Side-chain replacements in a minibinder against a Fido domain protein

The target was a Fido domain-containing protein from Mycobacteriaceae.

Target sequence: MTELPIGIDDLVEINRGVTGGIAHVTDRGSLESALARPFHTFDGAPLHPTVAGQAGALLEGIVAAHGFSDGNKRTAWIATKTYLRLQGFRPLKVRDVVAADFVEGVAMHQYRGAEVAVWIAENLFP

Starting binder sequence: MMTEQEVAREALRMFLRALHQLDEEAIERSKEEAKRYLKSRAPNIPEEVVDEIVDDVYDDELDFLKHWRRRPRD

Computed backbone of the complex, before any changes:
């Protein structure tokens, strides 16, 4: 497997922090798949050519994976912002209620197509 | 030498370790410790940039997590 900017150990560390305990991984395979989503290709070309698109794919992937017993949404949000920082960006601060509503909306499939990536581009980038 | 990205990653790790204490003063002490430590580890990065990265990681993540506590766990 290709080395990824953020790996499973990072997700476990984040989850342990946000739950205040021991991270209980319930589906490692789905989490590994989520971590790879930013770099998926189709017909030899990146599916997510922009960093915002990559971050959106990561967020959606971790939320959909449900790979922890608790804290999946919080883990996904922090991992997504961490990904942006590792790519050399400093995500803009978003009000806590706005961020929580966004992540809940992703979990409830309220966003279609590139809408998650667009939200990230519009709200986390200057 | 550390890059700014490596500083951000390490700051996050220090934040997550302090978060277990659920005590705002302990988290604030950890933030100040992270600043001192990462400045010594990354002398190639201006001190104010290290401060900004640590502030960004600690303050942004803490605000989000405080809000989330009002909800059932996911």
């Amino acid at each position: 497997m290709t080395e990824l900017p953020i790996g499973i150990d990072d997700l476990v560390e984040i989850n342990r922090g946000v739950t205040g305990g021991i991270a209980h991984v319930t589906d490692r395979g789905s989490l590994e798949s989520a971590l790879a989503r930013p770099f998926h290709t189709f017909d030899g070309a990146p599916l997510h050519p922009t960093v915002a698109g990559q971050a959106g794919a990561l967020l959606e992937g971790i939320v959909a994976a449900h790979g922890f017993s608790d804290g999946n949404k919080r883990t996904a949000w922090i991992a997504t912002k961490t990904y942006l920082r590792l790519q050399g960006f400093r995500p803009l601060k978003v009000r806590d209620v706005v961020a929580a509503d966004f992540v809940e909306g992703v979990a409830m499939h309220q966003y279609r197509g590139a809408e998650v990536a667009v939200w990230i581009a519009e709200n986390l980038f200057p | 030498m550390m890059t700014e990205q490596e500083v951000a990653r390490e700051a996050l790790r220090m934040f997550l370790r302090a978060l277990h204490q659920l005590d705002e003063e302990a988290i604030e002490r950890s933030k100040e410790e992270a600043k001192r430590y990462l400045k010594s580890r990354a002398p190639n990065i201006p001190e104010e940039v290290v401060d900004e990265i640590v502030d960004d990681v600690y303050d942004d993540e803490l605000d989000f997590l405080k809000h989330w506590r009002r909800r059932p766990r996911d």

All structures and outcomes here were predicted by computation, and none was measured in an experiment.

Round 1 made the replacement L65A in the starting design, the first reference. L65, in the binder's third helix, lay against the target's V18, R74 and I78. The variant scored far below the reference. It could not be placed reliably on the target, probably because alanine was too short to fill the space among those side chains.

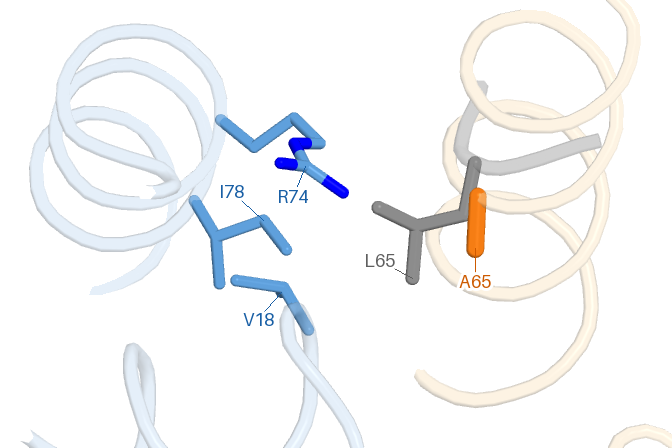
L65A near target V18, R74 and I78, with the old side chain gray, the new one orange and target residues blue. In every panel, a dashed line is a polar contact in that particular model; the text counts only contacts that most of the models share.

Round 2 tried L12F in the first helix, where the leucine touched the target's I14 and T82. Predicted binding was reduced. No dependable complex emerged, and the aromatic ring may have been too bulky for the site.

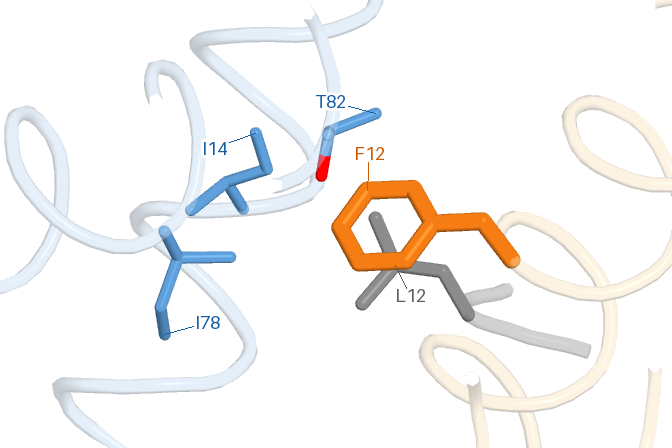
L12F with target I14, I78 and T82.

In round 3, D74G changed the binder's C-terminal residue. The aspartate sat near the target's like-charged D70, hydrogen-bonded to the target backbone at G71, N72 and K73, and formed a salt bridge with target R74. Predicted binding was greatly reduced, and the binder's position became uncertain. Glycine may have loosened the tail as well as removing its charged side chain.

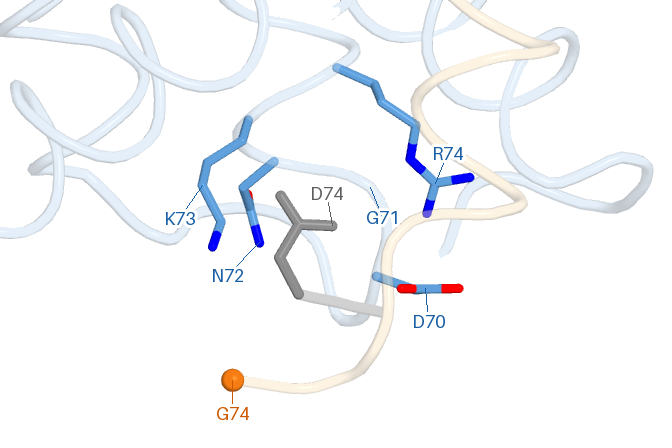
D74G overlaid on the earlier pose, with target D70, G71, N72, K73 and R74.

Round 4 tested V57A, at a third-helix valine that rested on the target's R85. This design scored below the reference and had no well-defined binding mode. Alanine presumably gave the long arginine side chain less to lean on.

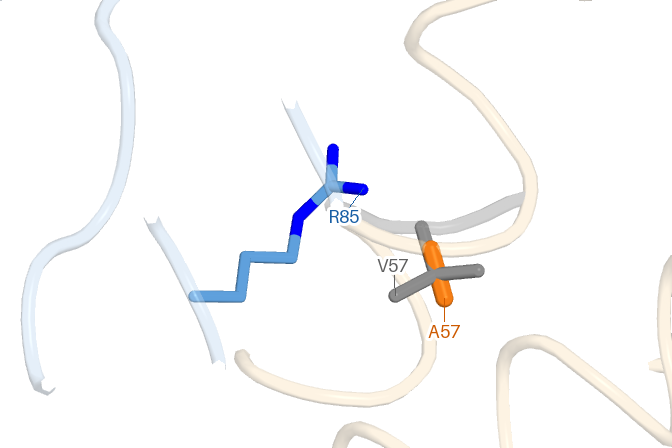
V57A overlaid on the earlier pose, beside target R85.

Round 5 introduced D56K, where the aspartate made a salt bridge with the same target R85. The result fell far below the reference. The model gave no trustworthy contacts, but turning an attraction into a repulsion between positive charges was a likely cause.

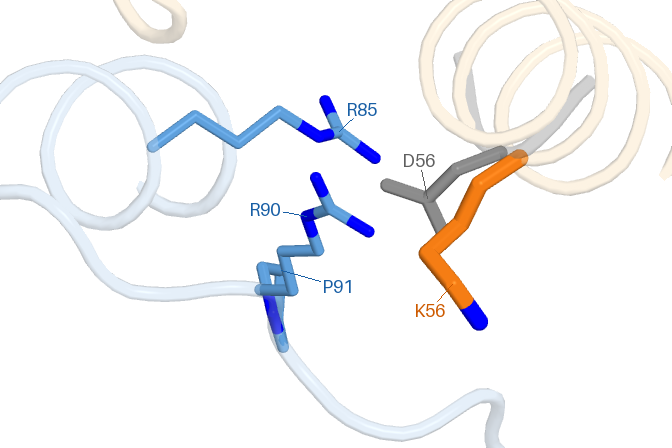
D56K overlaid on the earlier pose, with target R85, R90 and P91.

Round 6 combined A8I in the first helix with V57I in the third. Both original residues touched the target's R85. Predicted binding was greatly improved, and this design became the reference. Both isoleucines kept that contact and I8 also reached target L86, although binder Q5 left target G88 and binder R13 lost its salt bridge to target D10. Fuller hydrophobic packing around R85 probably helped, but neither replacement was tested alone.

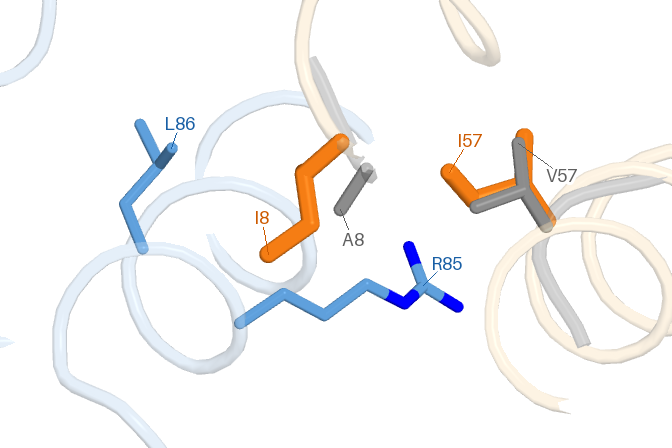
A8I and V57I with target R85 and L86.

Round 7 paired I8D with L16F. Binder I8 had contacted the target's R85 and L86, and binder L16 the target's E13, I14 and G17. The pair scored far below the reference and yielded no reliable structure of the complex. A charge in a packed site, an oversized ring, or both could have been responsible.

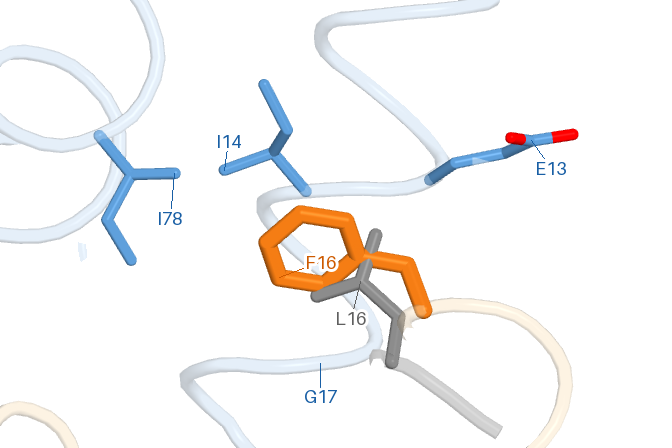
L16F with target E13, I14, G17 and I78.

In round 8, E61S replaced a third-helix glutamate that lay against the target's I78 and formed salt bridges with its K81 and R85. The variant scored above the reference and took its place. Serine made no lasting contact with the target, so the contacts did not explain the gain. One possibility was that holding a glutamate against hydrophobic I78 had cost more than its salt bridges returned.

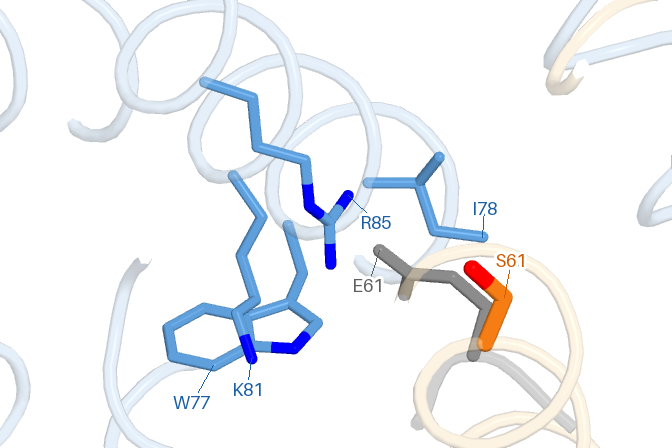
E61S with target W77, I78, K81 and R85.

Round 9 tried H20E in the first helix. The histidine hydrogen-bonded to the backbone of target R16 and touched that residue and the target's G17 and G20. Predicted binding was improved, and the replacement was carried forward. E20 lay against target R16 and G21, while binder L19 gained contact with target V18, binder H67 with target A100, and binder R71 a salt bridge with target E104. A negative charge may have suited the surroundings of R16, though no salt bridge formed there.

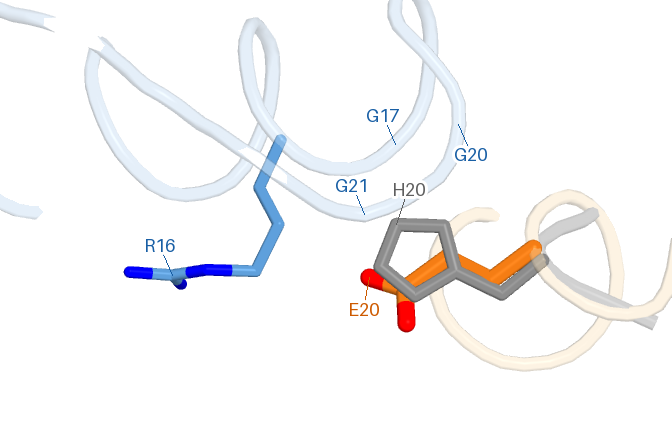
H20E with target R16, G17, G20 and G21.

Round 10 repeated L65A on the updated reference, in which the leucine still met the target's V18, R74 and I78. Predicted binding was reduced. Alanine had no consistent contact with the target, and the recent gains at binder H67 and R71 disappeared. Binder F64 found new contacts with target I78 and D96, and binder W68 with target V103, but these apparently could not make up for the leucine.

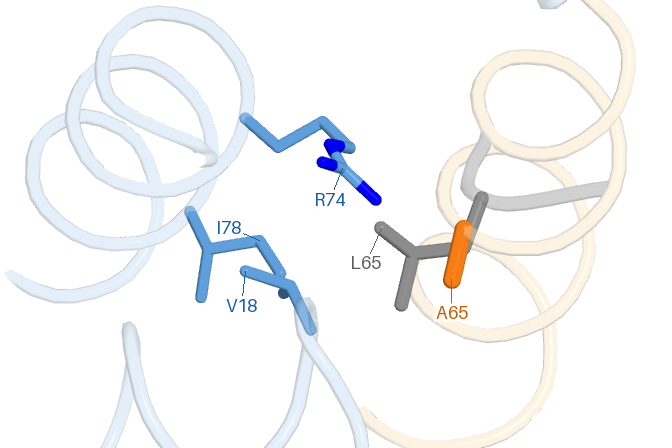
L65A with target V18, R74 and I78.

Round 11 made W68M in the third helix, where tryptophan covered the target's K73, R74, A100 and E104. Predicted binding was essentially unchanged, and the reference stayed. Methionine held all of these except E104, against which binder R71 now packed, and binder E52 gained a salt bridge with target R90. A long nonpolar side chain seemed able to do most of the ring's work.

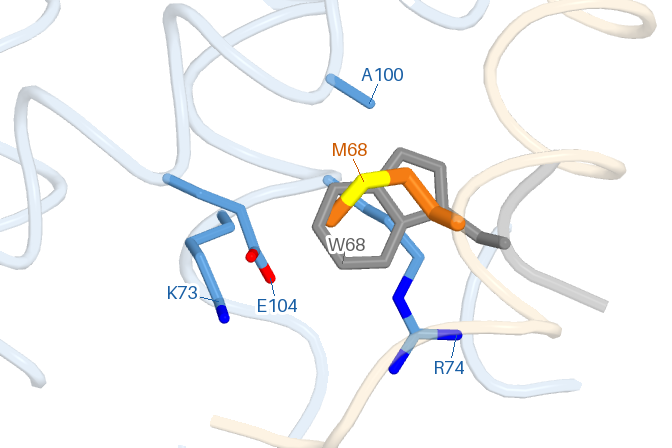
W68M with target K73, R74, A100 and E104.

Round 12 tested D74N. The binder's aspartate, still near target D70, hydrogen-bonded to the target backbone from G71 to R74 and paired with the charge of R74. The variant scored about level with the reference and was not kept. Asparagine made no persistent contact, and the salt bridge from binder R71 to target E104 was lost. The tail's contacts therefore looked dispensable in this design, so the earlier glycine result may have reflected added flexibility or the different reference.

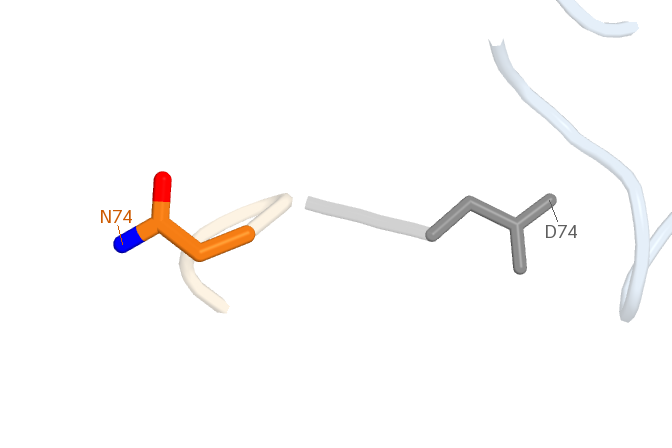
D74N, with the old binder overlaid on the new pose and no target residue near enough to draw.

In round 13, D63A replaced a third-helix aspartate that leaned on the target's K93 and formed a salt bridge with it. Predicted binding stayed about the same, and the reference was retained. Alanine only grazed target D96, while binder H67 lost target A100 and binder R71 lost target E104. The K93 pairing probably contributed little, as is common for salt bridges open to water.

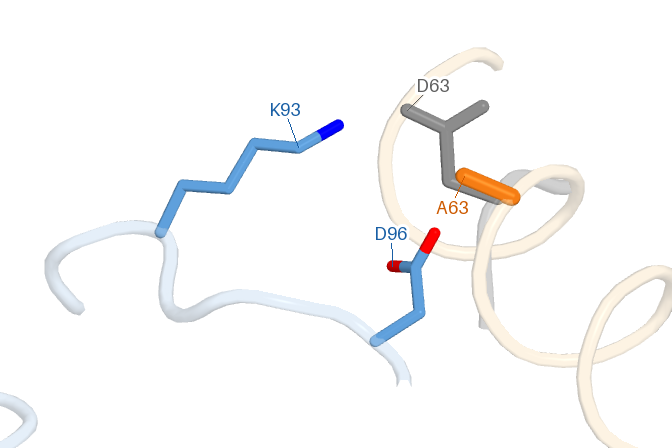
D63A with target K93 and D96.

Round 14 introduced I8R, at the isoleucine lying against the target's R85 and L86. It scored far below the reference, with no convincing placement on the target. Arginine would have brought bulk and positive charge next to target R85 and R90, in a site that appeared to prefer a nonpolar residue.

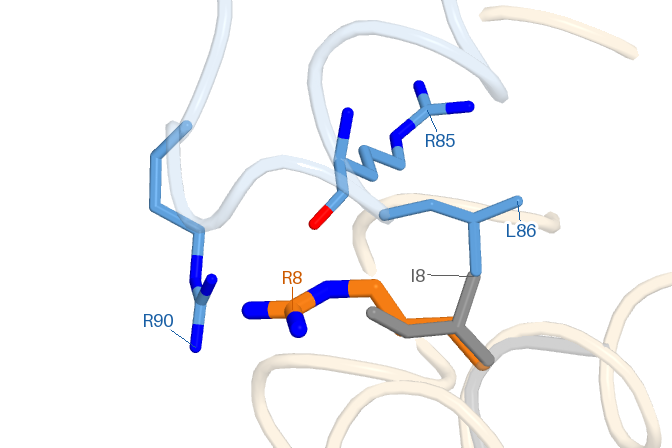
I8R overlaid on the earlier pose, with target R85, L86 and R90.

Round 15 tried D60E in the third helix, where aspartate formed salt bridges with both K81 and R85 of the target. Predicted binding was reduced. Glutamate kept only the bridge to K81, and binder H67 slipped off target A100. Since the charge was the same, the extra length probably put the carboxylate out of position for R85.

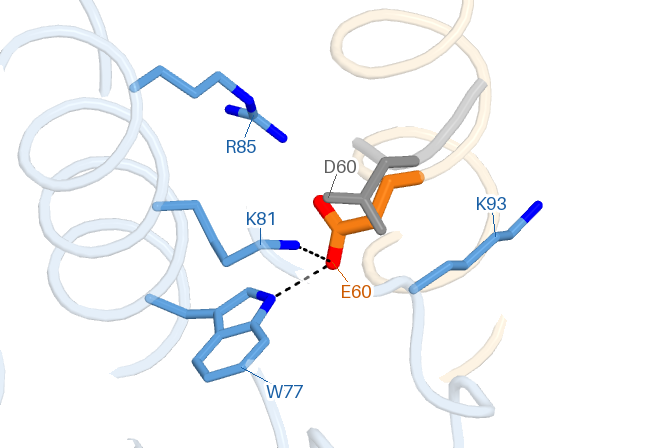
D60E with target W77, K81, R85 and K93.

Round 16 made D60W at the same aspartate, the partner of target K81 and R85. This variant scored far below the reference. Tryptophan spread over the target's K81, R90, P91 and K93 but could form neither salt bridge. Target R90 switched from binder E4 to binder E52 and D56, binder L12 left target T82, and binder I57 left target R85. The ring seemed to disturb the surrounding packing in addition to removing a useful charge.

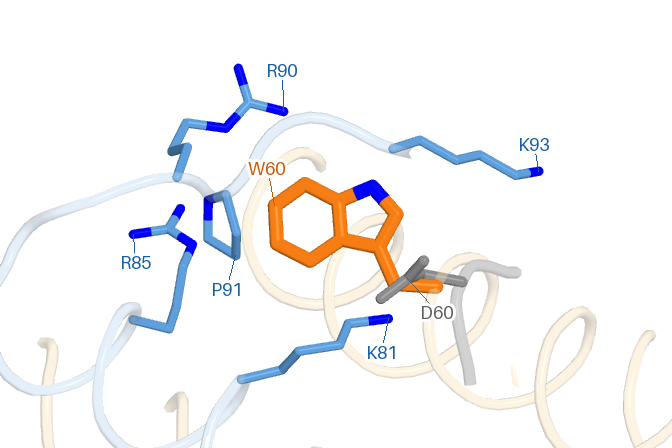
D60W with target K81, R85, R90, P91 and K93.

The best design overall was the one from round 9, carrying A8I, V57I, E61S and H20E. It scored far above the starting design, and its interface was predicted with confidence.

Final binder sequence: MMTEQEVIREALRMFLRALEQLDEEAIERSKEEAKRYLKSRAPNIPEEVVDEIVDDIYDDSLDFLKHWRRRPRD

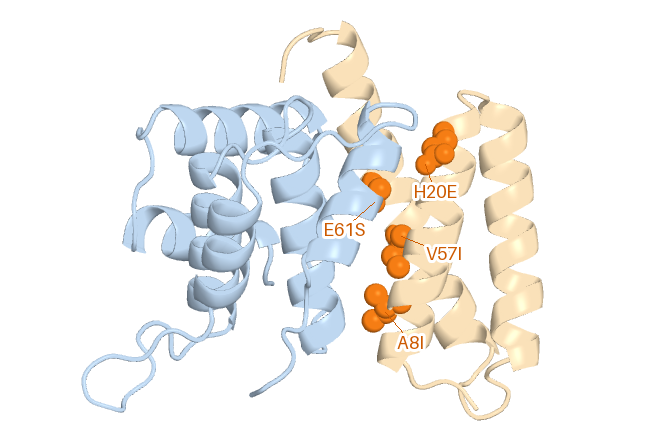
The final complex, with the target pale blue, the binder pale orange and the side chains that differ from the start as orange spheres.

Against this target, the predictions favored aliphatic packing from the binder's first and third helices. That meant isoleucines at binder positions 8 and 57, introduced together, around the target's R85 and L86, leucine at 12 against target I14 and T82, and leucine at 65 against target V18, R74 and I78. They also favored well-placed acids facing the target's basic patch, with aspartate at binder position 56 for R85 and aspartate at 60 for both K81 and R85. More acid was not always better: glutamate scored above histidine at binder position 20, but serine scored above glutamate at 61. The binder's C-terminal stretch had some room for change, accepting alanine at 63, methionine at 68 or asparagine at 74.

The predictions argued against shrinking binder positions 57 or 65 to alanine, placing phenylalanine at 12, putting positive charge at 8 or 56, enlarging the aspartate at 60, or ending the chain with glycine. Aspartate at 8 and phenylalanine at 16 were disfavored as a pair, with their separate effects unknown.